Reading the interface of a minibinder for a Bacteroidales helix-turn-helix protein

The starting design is a 68-residue, three-helix minibinder that sits against its target, a helix-turn-helix domain-containing protein from Bacteroidales, mainly through helices 1 and 3.

Target sequence: MEIINVDARTWELIMKRIEALADKTEDLCRNTGDKSLKKWLDNQEVCQLLGISKRTLQTYRDNGTLPYTQINHKIYYRPQDVEQAIDKLKSK

Starting design: SLNMARLIIKDLRYLVKEFMEAGGYDYEEAKSQLNSWRSLAEKLPKEYREEIIEIIDEILKVVEELEQ

Predicted starting complex, target first:
Amino acid sequence: MEIINVDARTWELIMKRIEALADKTEDLCRNTGDKSLKKWLDNQEVCQLLGISKRTLQTYRDNGTLPYTQINHKIYYRPQDVEQAIDKLKSK
Amino acid sequence: SLNMARLIIKDLRYLVKEFMEAGGYDYEEAKSQLNSWRSLAEKLPKEYREEIIEIIDEILKVVEELEQ
Repeated sequence: MEIINVDARTWELIMKRIEALADKTEDLCRNTGDKSLKKWLDNQEVCQLLGISKRTLQTYRDNGTLPYTQINHKIYYRPQDVEQAIDKLKSK
Repeated sequence: SLNMARLIIKDLRYLVKEFMEAGGYDYEEAKSQLNSWRSLAEKLPKEYREEIIEIIDEILKVVEELEQ
């Protein structure tokens, strides 16, 4: 049996490439001049930003308080929709 | 779109982190997710499509090697 050992260094190199690609993608957003390109947020990021639990976020999805998009079985939120939700929550 | 690329990159980061921290536990689920992201990445603009696909293919190769 041949054992293929993937050590922590291999995963670290892959992670480093992923992070470099993320930086390039952000630079492309700035260089295209498209100011409407804002980063979509996932459930965890929205919870942190709004200071709410994932259960509360699910309630907002279910009752229409916060619009969302589903891509490949994952839920994402447009930053402008999250900003509007923040404004509504603060005004109450 | 660029937002799709950002989401794919974020999800790739989470998957790799799971392998780094827990050693990976569900190779078939990981391969299924990677293939789905690969299919989405093929719809991306050319500027970053190939680099994202190359990273996905490298991760797939490593996961398949671990499965052996």

The binder's hydrophobic side chains cover target Trp11, Ile14, Ile18 and Leu21, with salt bridges alongside. All structures and outcomes are computed, not measured, with each effect coming from a comparison of predicted interfaces. Each trial edits the current lead, the best binder up to that point, and is judged against it.

Glu65, on binder helix 3, grazes target Ile4 and Val6. Which better describes the Glu65→His variant: a stronger binder than the current lead, or a weaker one?

Prediction: Neither; it is expected to bind about equally. Histidine only brushes target Ile3, suggesting a peripheral position.

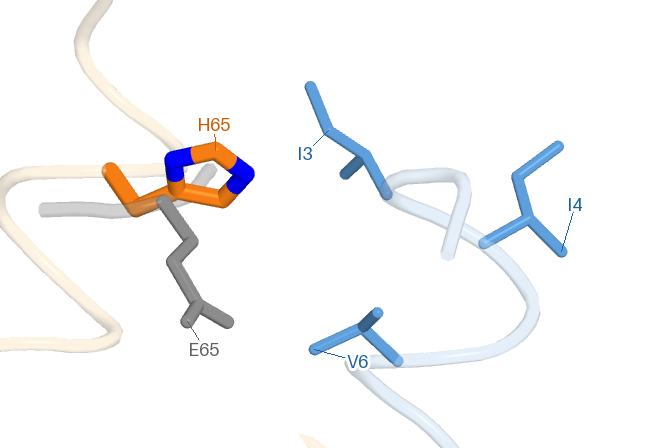
Glu65→His near target Ile3, Ile4 and Val6, with the old side chain gray, the new one orange and target residues blue. Each close-up shows one of several predicted models, with close polar atoms joined by dashes; only those that persist from model to model count as bonds in the text.

Ile9, on helix 1, rests against target Leu21 and Ala22. What happens to binding when the binder carries Ile9→Asn?

Prediction: Binding probably deteriorates. The variant cannot be placed reliably, but a polar amide plausibly suits this hydrophobic patch poorly.

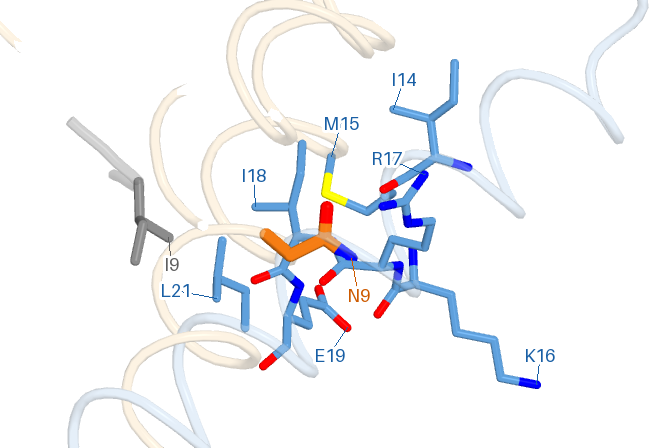
Ile9→Asn laid onto the earlier pose, near target Ile18 and Leu21.

Glu65 remains at the fringe of target Ile4 and Val6. Would Glu65→Ile make binding worse or better?

Prediction: Neither, as modelled. Isoleucine meets target Val6 and binder Ile9 reaches target Thr25, apparently adding little.

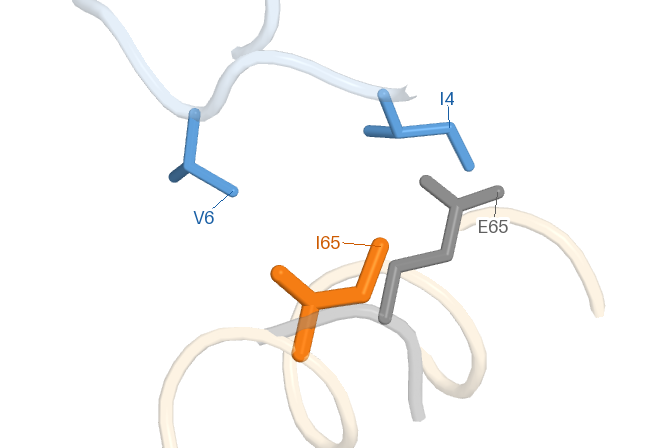
Glu65→Ile beside target Ile4 and Val6.

Asp11, on helix 1, forms a salt bridge with target Lys74 and a hydrogen bond with target Tyr76. How would you characterise the impact of Asp11→Arg on the bound state?

Prediction: The modelled bound state is greatly stabilised, and this variant becomes the current lead. The pose shifts. Arg11 hydrogen-bonds to the backbone of target Leu49 and lies against target Leu49, Leu50, Ile86 and Lys90, despite that lysine's like charge. Binder Met4 gains target Leu41 and Glu45, while contacts with target Trp40 and Tyr76 disappear. The benefit may come from the whole new arrangement as much as from arginine's long reach.

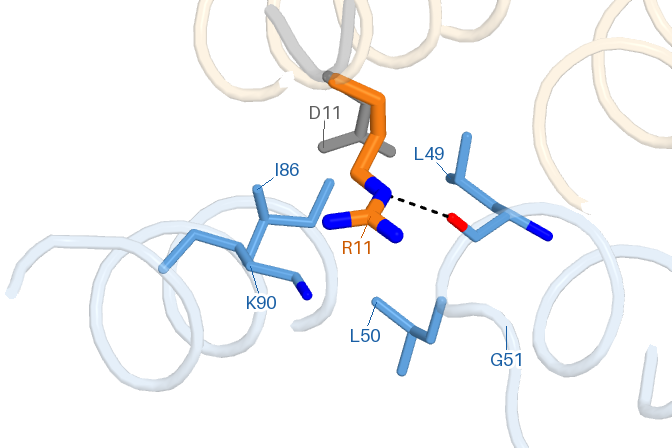
Asp11→Arg near target Leu49, Leu50, Ile86 and Lys90, with the old binder laid onto the new pose.

On helix 1, Leu12 skims target Ile18, while Arg13 contacts target Met15 and Ile18 and pairs with target Glu19. Does Leu12→Arg + Arg13→Glu damage the interface?

Prediction: Yes, predicted binding suffers badly. No reliable pose emerges. Glu13 may repel target Glu19, and Arg12 may disturb hydrophobic packing, but their effects cannot be separated.

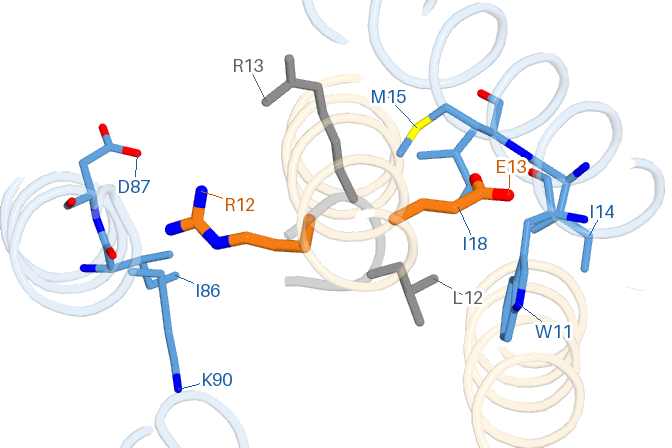
Leu12→Arg + Arg13→Glu laid onto the earlier pose, near target Met15 and Ile18.

Glu51, on helix 3, leans on target Leu21. True or false: Glu51→Leu would boost affinity.

Prediction: False; computed affinity stays about level. Leucine keeps the same contact, which glutamate's carbon stem presumably supplies adequately.

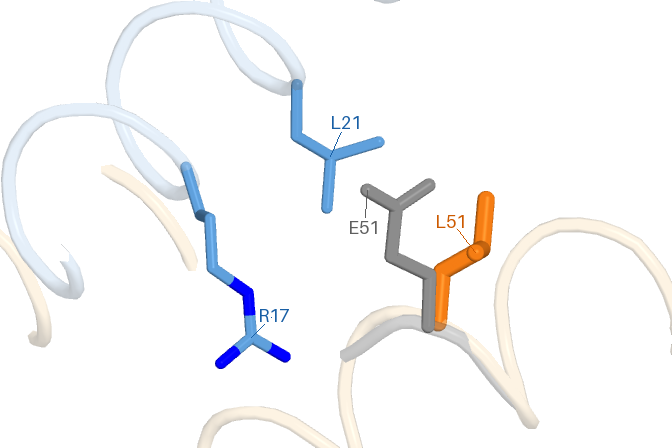
Glu51→Leu beside target Arg17 and Leu21.

Arg11 lies among target Leu49, Leu50, Ile86 and Lys90, bonding to the target backbone. Is the Arg11→Pro variant a stronger binder than the current lead, or a weaker one?

Prediction: A weaker one, as modelled. Proline retains only target Ile86, and binder Met4 loses target Leu41. The missing hydrogen bond and proline's strain on the helix probably outweigh contacts gained elsewhere.

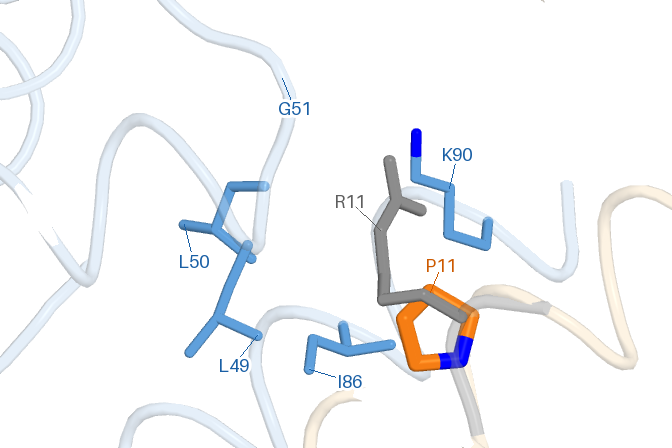
Arg11→Pro with target Leu49, Leu50, Ile86 and Lys90.

Ala5, on helix 1, has no steady target contact, and Gln33, on helix 2, just reaches target Lys90. What happens to binding with Ala5→Leu + Gln33→Asn?

Prediction: Binding probably improves, and both edits join the current lead. Leu5 settles against target Thr25, Asn33 grazes target Gly51, and binder Glu51 gains a salt bridge with target Arg17. Leucine may fill space that alanine leaves empty, though neither edit is tested alone.

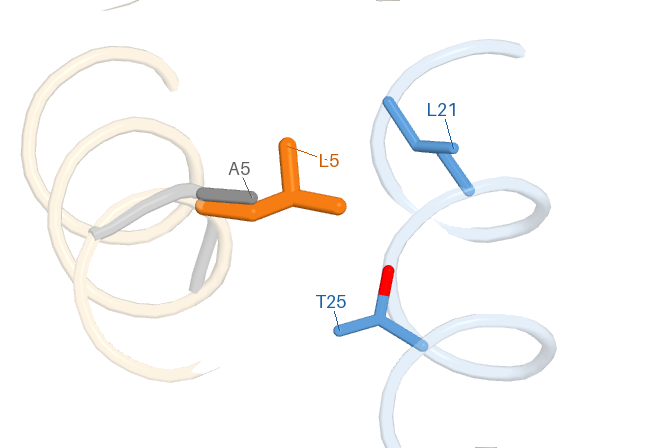
Ala5→Leu beside target Leu21 and Thr25.

Arg11 now bonds to the backbone of target Leu49 and Leu50, while Val16, further along helix 1, touches target Trp11, Met15 and Ile18. Would Arg11→Val + Val16→Leu make binding worse or better?

Prediction: Neither is expected. Val11 loses the hydrogen bonds but still meets target Leu49 and Ile86, and Leu16 adds target Ile14. Extra packing, or relief of repulsion from target Lys90, may offset the loss.

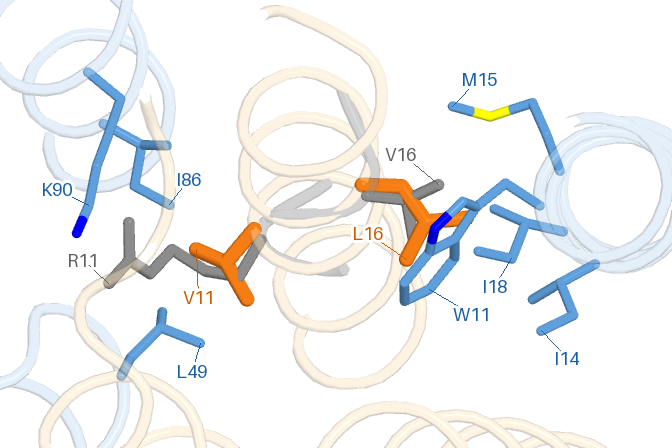
Arg11→Val + Val16→Leu with target Trp11, Ile14, Leu49 and Ile86.

Ser1, at the binder's tip, has no lasting target contact, while Met4, on helix 1, lies across target Leu41 and Glu45. How does Ser1→Thr + Met4→Lys affect the bound state?

Prediction: The modelled complex is strongly destabilised. Thr1 brushes target Lys39, and Lys4 keeps target Leu41 and pairs with target Glu45. However, binder Val16 loses target Ile18 and binder Leu40 loses target Gln48, so the salt bridge seems to come with a poorer overall fit.

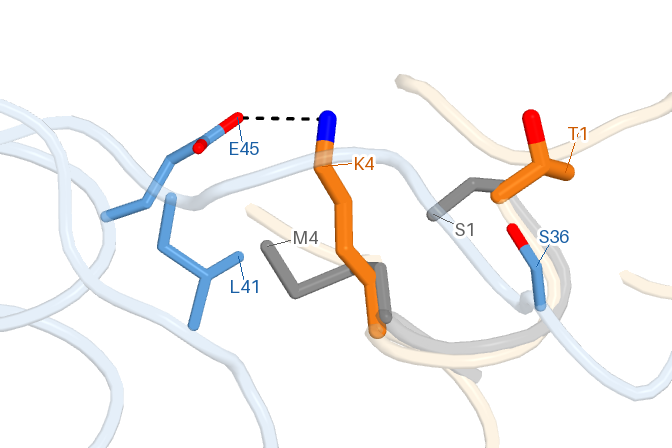
Ser1→Thr + Met4→Lys near target Ser36, Leu41 and Glu45.

Ile59, on helix 3, nestles against target Trp11 and Ile14. Does Ile59→Trp damage the interface?

Prediction: Yes, binding likely suffers. Tryptophan keeps both partners, but its bulk may displace neighbours: among other shifts, binder Val62 loses target Trp11 and binder Met20 loses target Glu12.

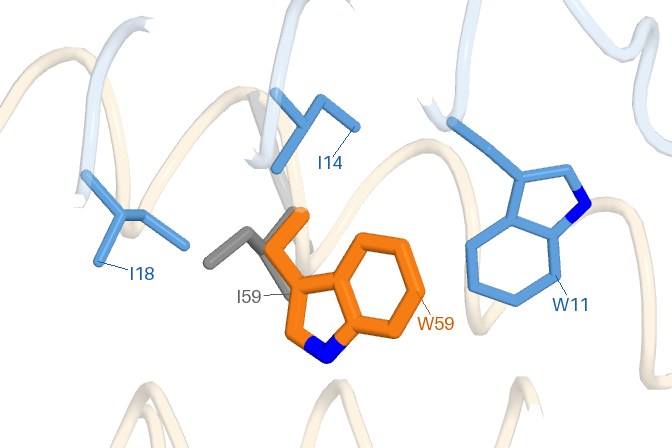
Ile59→Trp with target Trp11, Ile14 and Ile18.

Glu51 now pairs with target Arg17 besides touching target Leu21. True or false: Glu51→Trp would boost affinity.

Prediction: False; predicted affinity hardly moves. The ring spreads over target Ala20, Leu21 and Lys24, perhaps an even trade for the salt bridge.

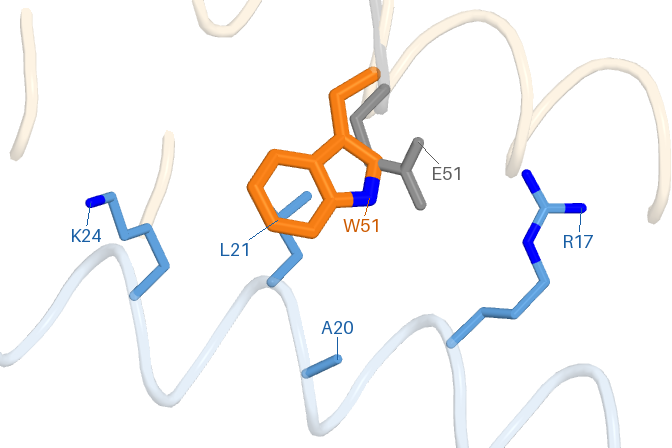
Glu51→Trp with target Arg17, Ala20, Leu21 and Lys24.

Met4 contacts target Leu41 and Glu45, and Phe19, late in helix 1, meets target Trp11. Is the Met4→Arg + Phe19→Asp variant a stronger or weaker binder than the current lead?

Prediction: A much weaker one, as computed. Arg4 keeps target Leu41, pairs with target Glu45 and bonds to the backbone of target Trp40, while Asp19 makes no steady contact. Charge may be unwelcome at either formerly hydrophobic position.

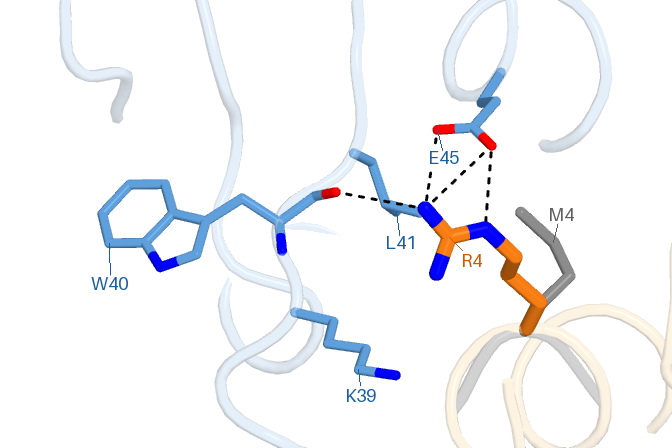
Met4→Arg with target Trp40, Leu41 and Glu45.

Ser36, on helix 2, touches target Gln48. What happens to binding with Ser36→Gln?

Prediction: Binding probably stays level. The longer polar side chain finds the same partner and apparently nothing more.

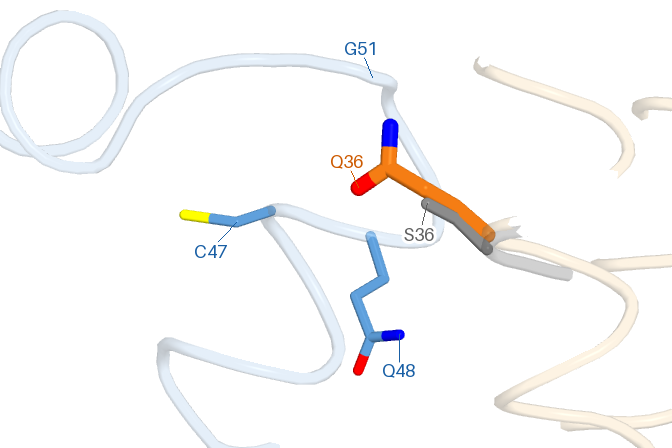
Ser36→Gln near target Cys47, Gln48 and Gly51.

Tyr14, on helix 1, rests on target Ile86 and hydrogen-bonds to target Asp87; Val16 covers target Trp11, Met15 and Ile18. Would Tyr14→Met + Val16→Lys make binding worse or better?

Prediction: Worse, as modelled. Met14 touches target Ile86 and Lys90 without the hydrogen bond, and Lys16 loses target Ile18. Both the missing hydroxyl and a charge on a hydrophobic patch could contribute.

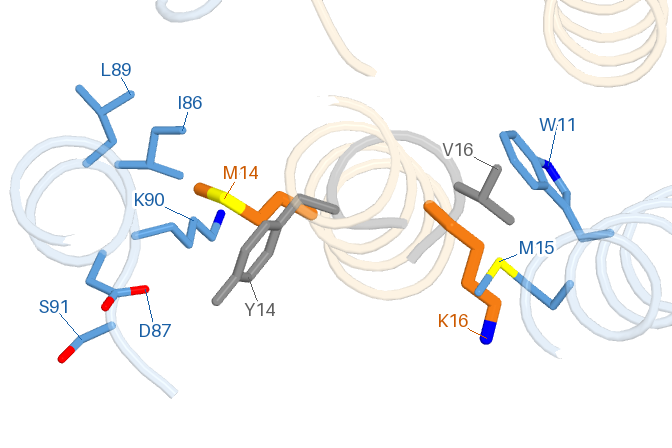
Tyr14→Met + Val16→Lys with target Trp11, Met15, Ile86 and Asp87.

Ile8, on helix 1, lightly meets target Leu49, and Phe19 sits against target Trp11. How would you characterise the impact of Ile8→Phe + Phe19→Leu on the bound state?

Prediction: The computed bound state is greatly destabilised. Phe8 presses on target Leu49 and Leu19 keeps target Trp11, but binder Tyr14, Met20 and Ser36 lose packing as other contacts form. The larger ring may wedge the surfaces out of register, though this pair cannot establish that.

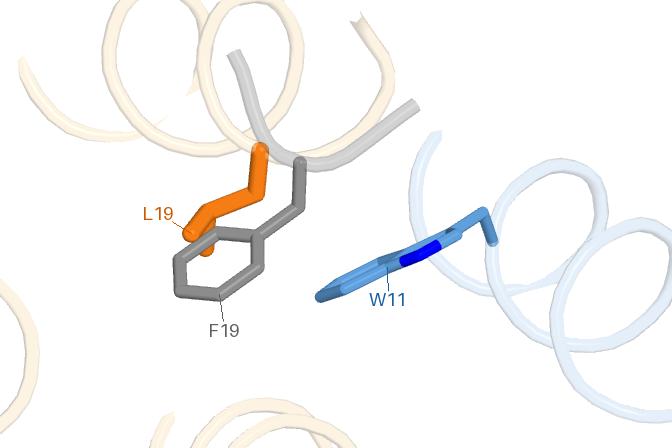
Phe19→Leu beside target Trp11.

Met4 spans target Leu41 and Glu45. Does Met4→His damage the interface?

Prediction: Yes, binding is expected to suffer. Histidine hydrogen-bonds to target Glu45 but gives up target Leu41. Together with the lysine and arginine variants, this suggests that flexible, nonpolar packing matters more here than a polar bond.

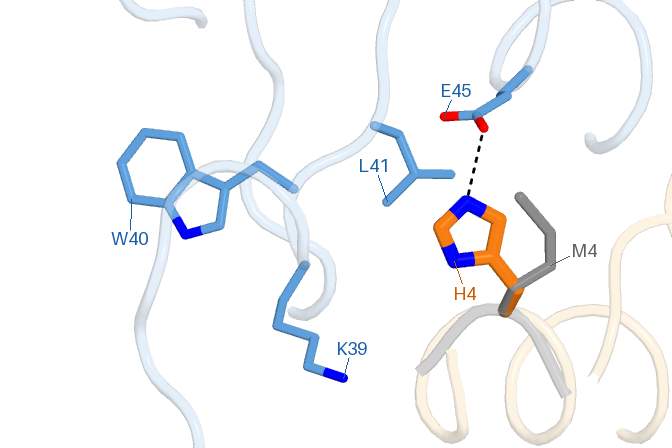
Met4→His with target Leu41 and Glu45.

Phe19 lays its ring against target Trp11. True or false: Phe19→Asn would boost affinity.

Prediction: False; modelled affinity stays about level. Asparagine still contacts target Trp11, and binder Glu18 pairs with target Lys90. The ring seems dispensable, so its removal alone is unlikely to explain the earlier losses involving this position.

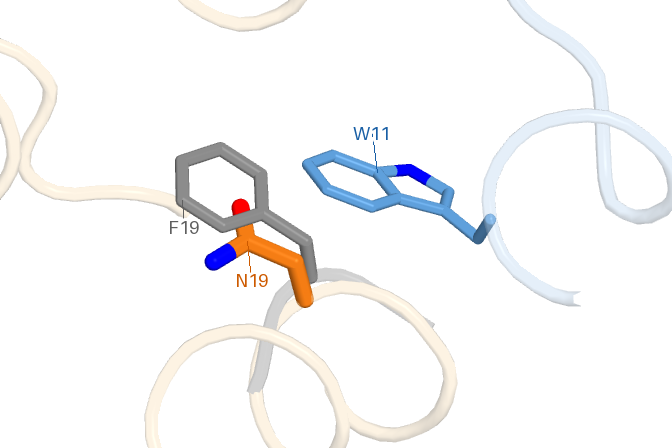
Phe19→Asn beside target Trp11.

Glu29, on helix 2, has no steady partner on the target. Is the Glu29→Lys variant a stronger or weaker binder than the current lead?

Prediction: A stronger one, as computed, and it becomes the current lead. Lys29 lies against target Lys92, binder Arg11 gains a bond to the backbone of target Lys90, and binder Glu18 meets target Ser91. Charge does not explain a lysine meeting a lysine; a better-seated target tail might.

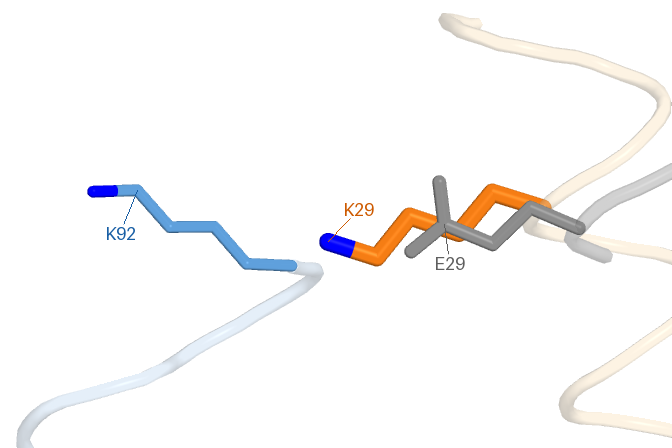
Glu29→Lys beside target Lys92.

The best design overall carries Ala5→Leu + Asp11→Arg + Glu29→Lys + Gln33→Asn. It has a confidently modelled interface and is predicted to bind far better than the start.

Final design: SLNMLRLIIKRLRYLVKEFMEAGGYDYEKAKSNLNSWRSLAEKLPKEYREEIIEIIDEILKVVEELEQ

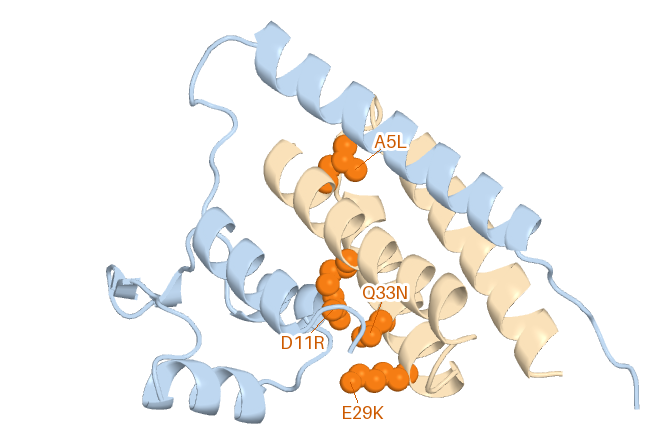
The final complex, with the target pale blue, the binder pale orange and side chains that differ from the start as orange spheres.

The predictions favor a binder that covers the target helix from Trp11 to Thr25 with aliphatic side chains, such as binder Leu5, Ile9, Val16 and Ile59, and places flexible Met4 against target Leu41. They favor Arg11 reaching target Leu49 and Ile86, although valine holds level there alongside Leu16, and Lys29 beside the target's tail. Binder Arg13 and Tyr14, partners of target Glu19 and Asp87, appear worth keeping, on the evidence of paired edits only. Binder positions 36, 51 and 65 tolerate the edits tried without benefit. The predictions argue against a polar residue at 4 or 9, proline at 11 and extra bulk at 59, and less certainly against bulk at 8 or charge at 12 and 16.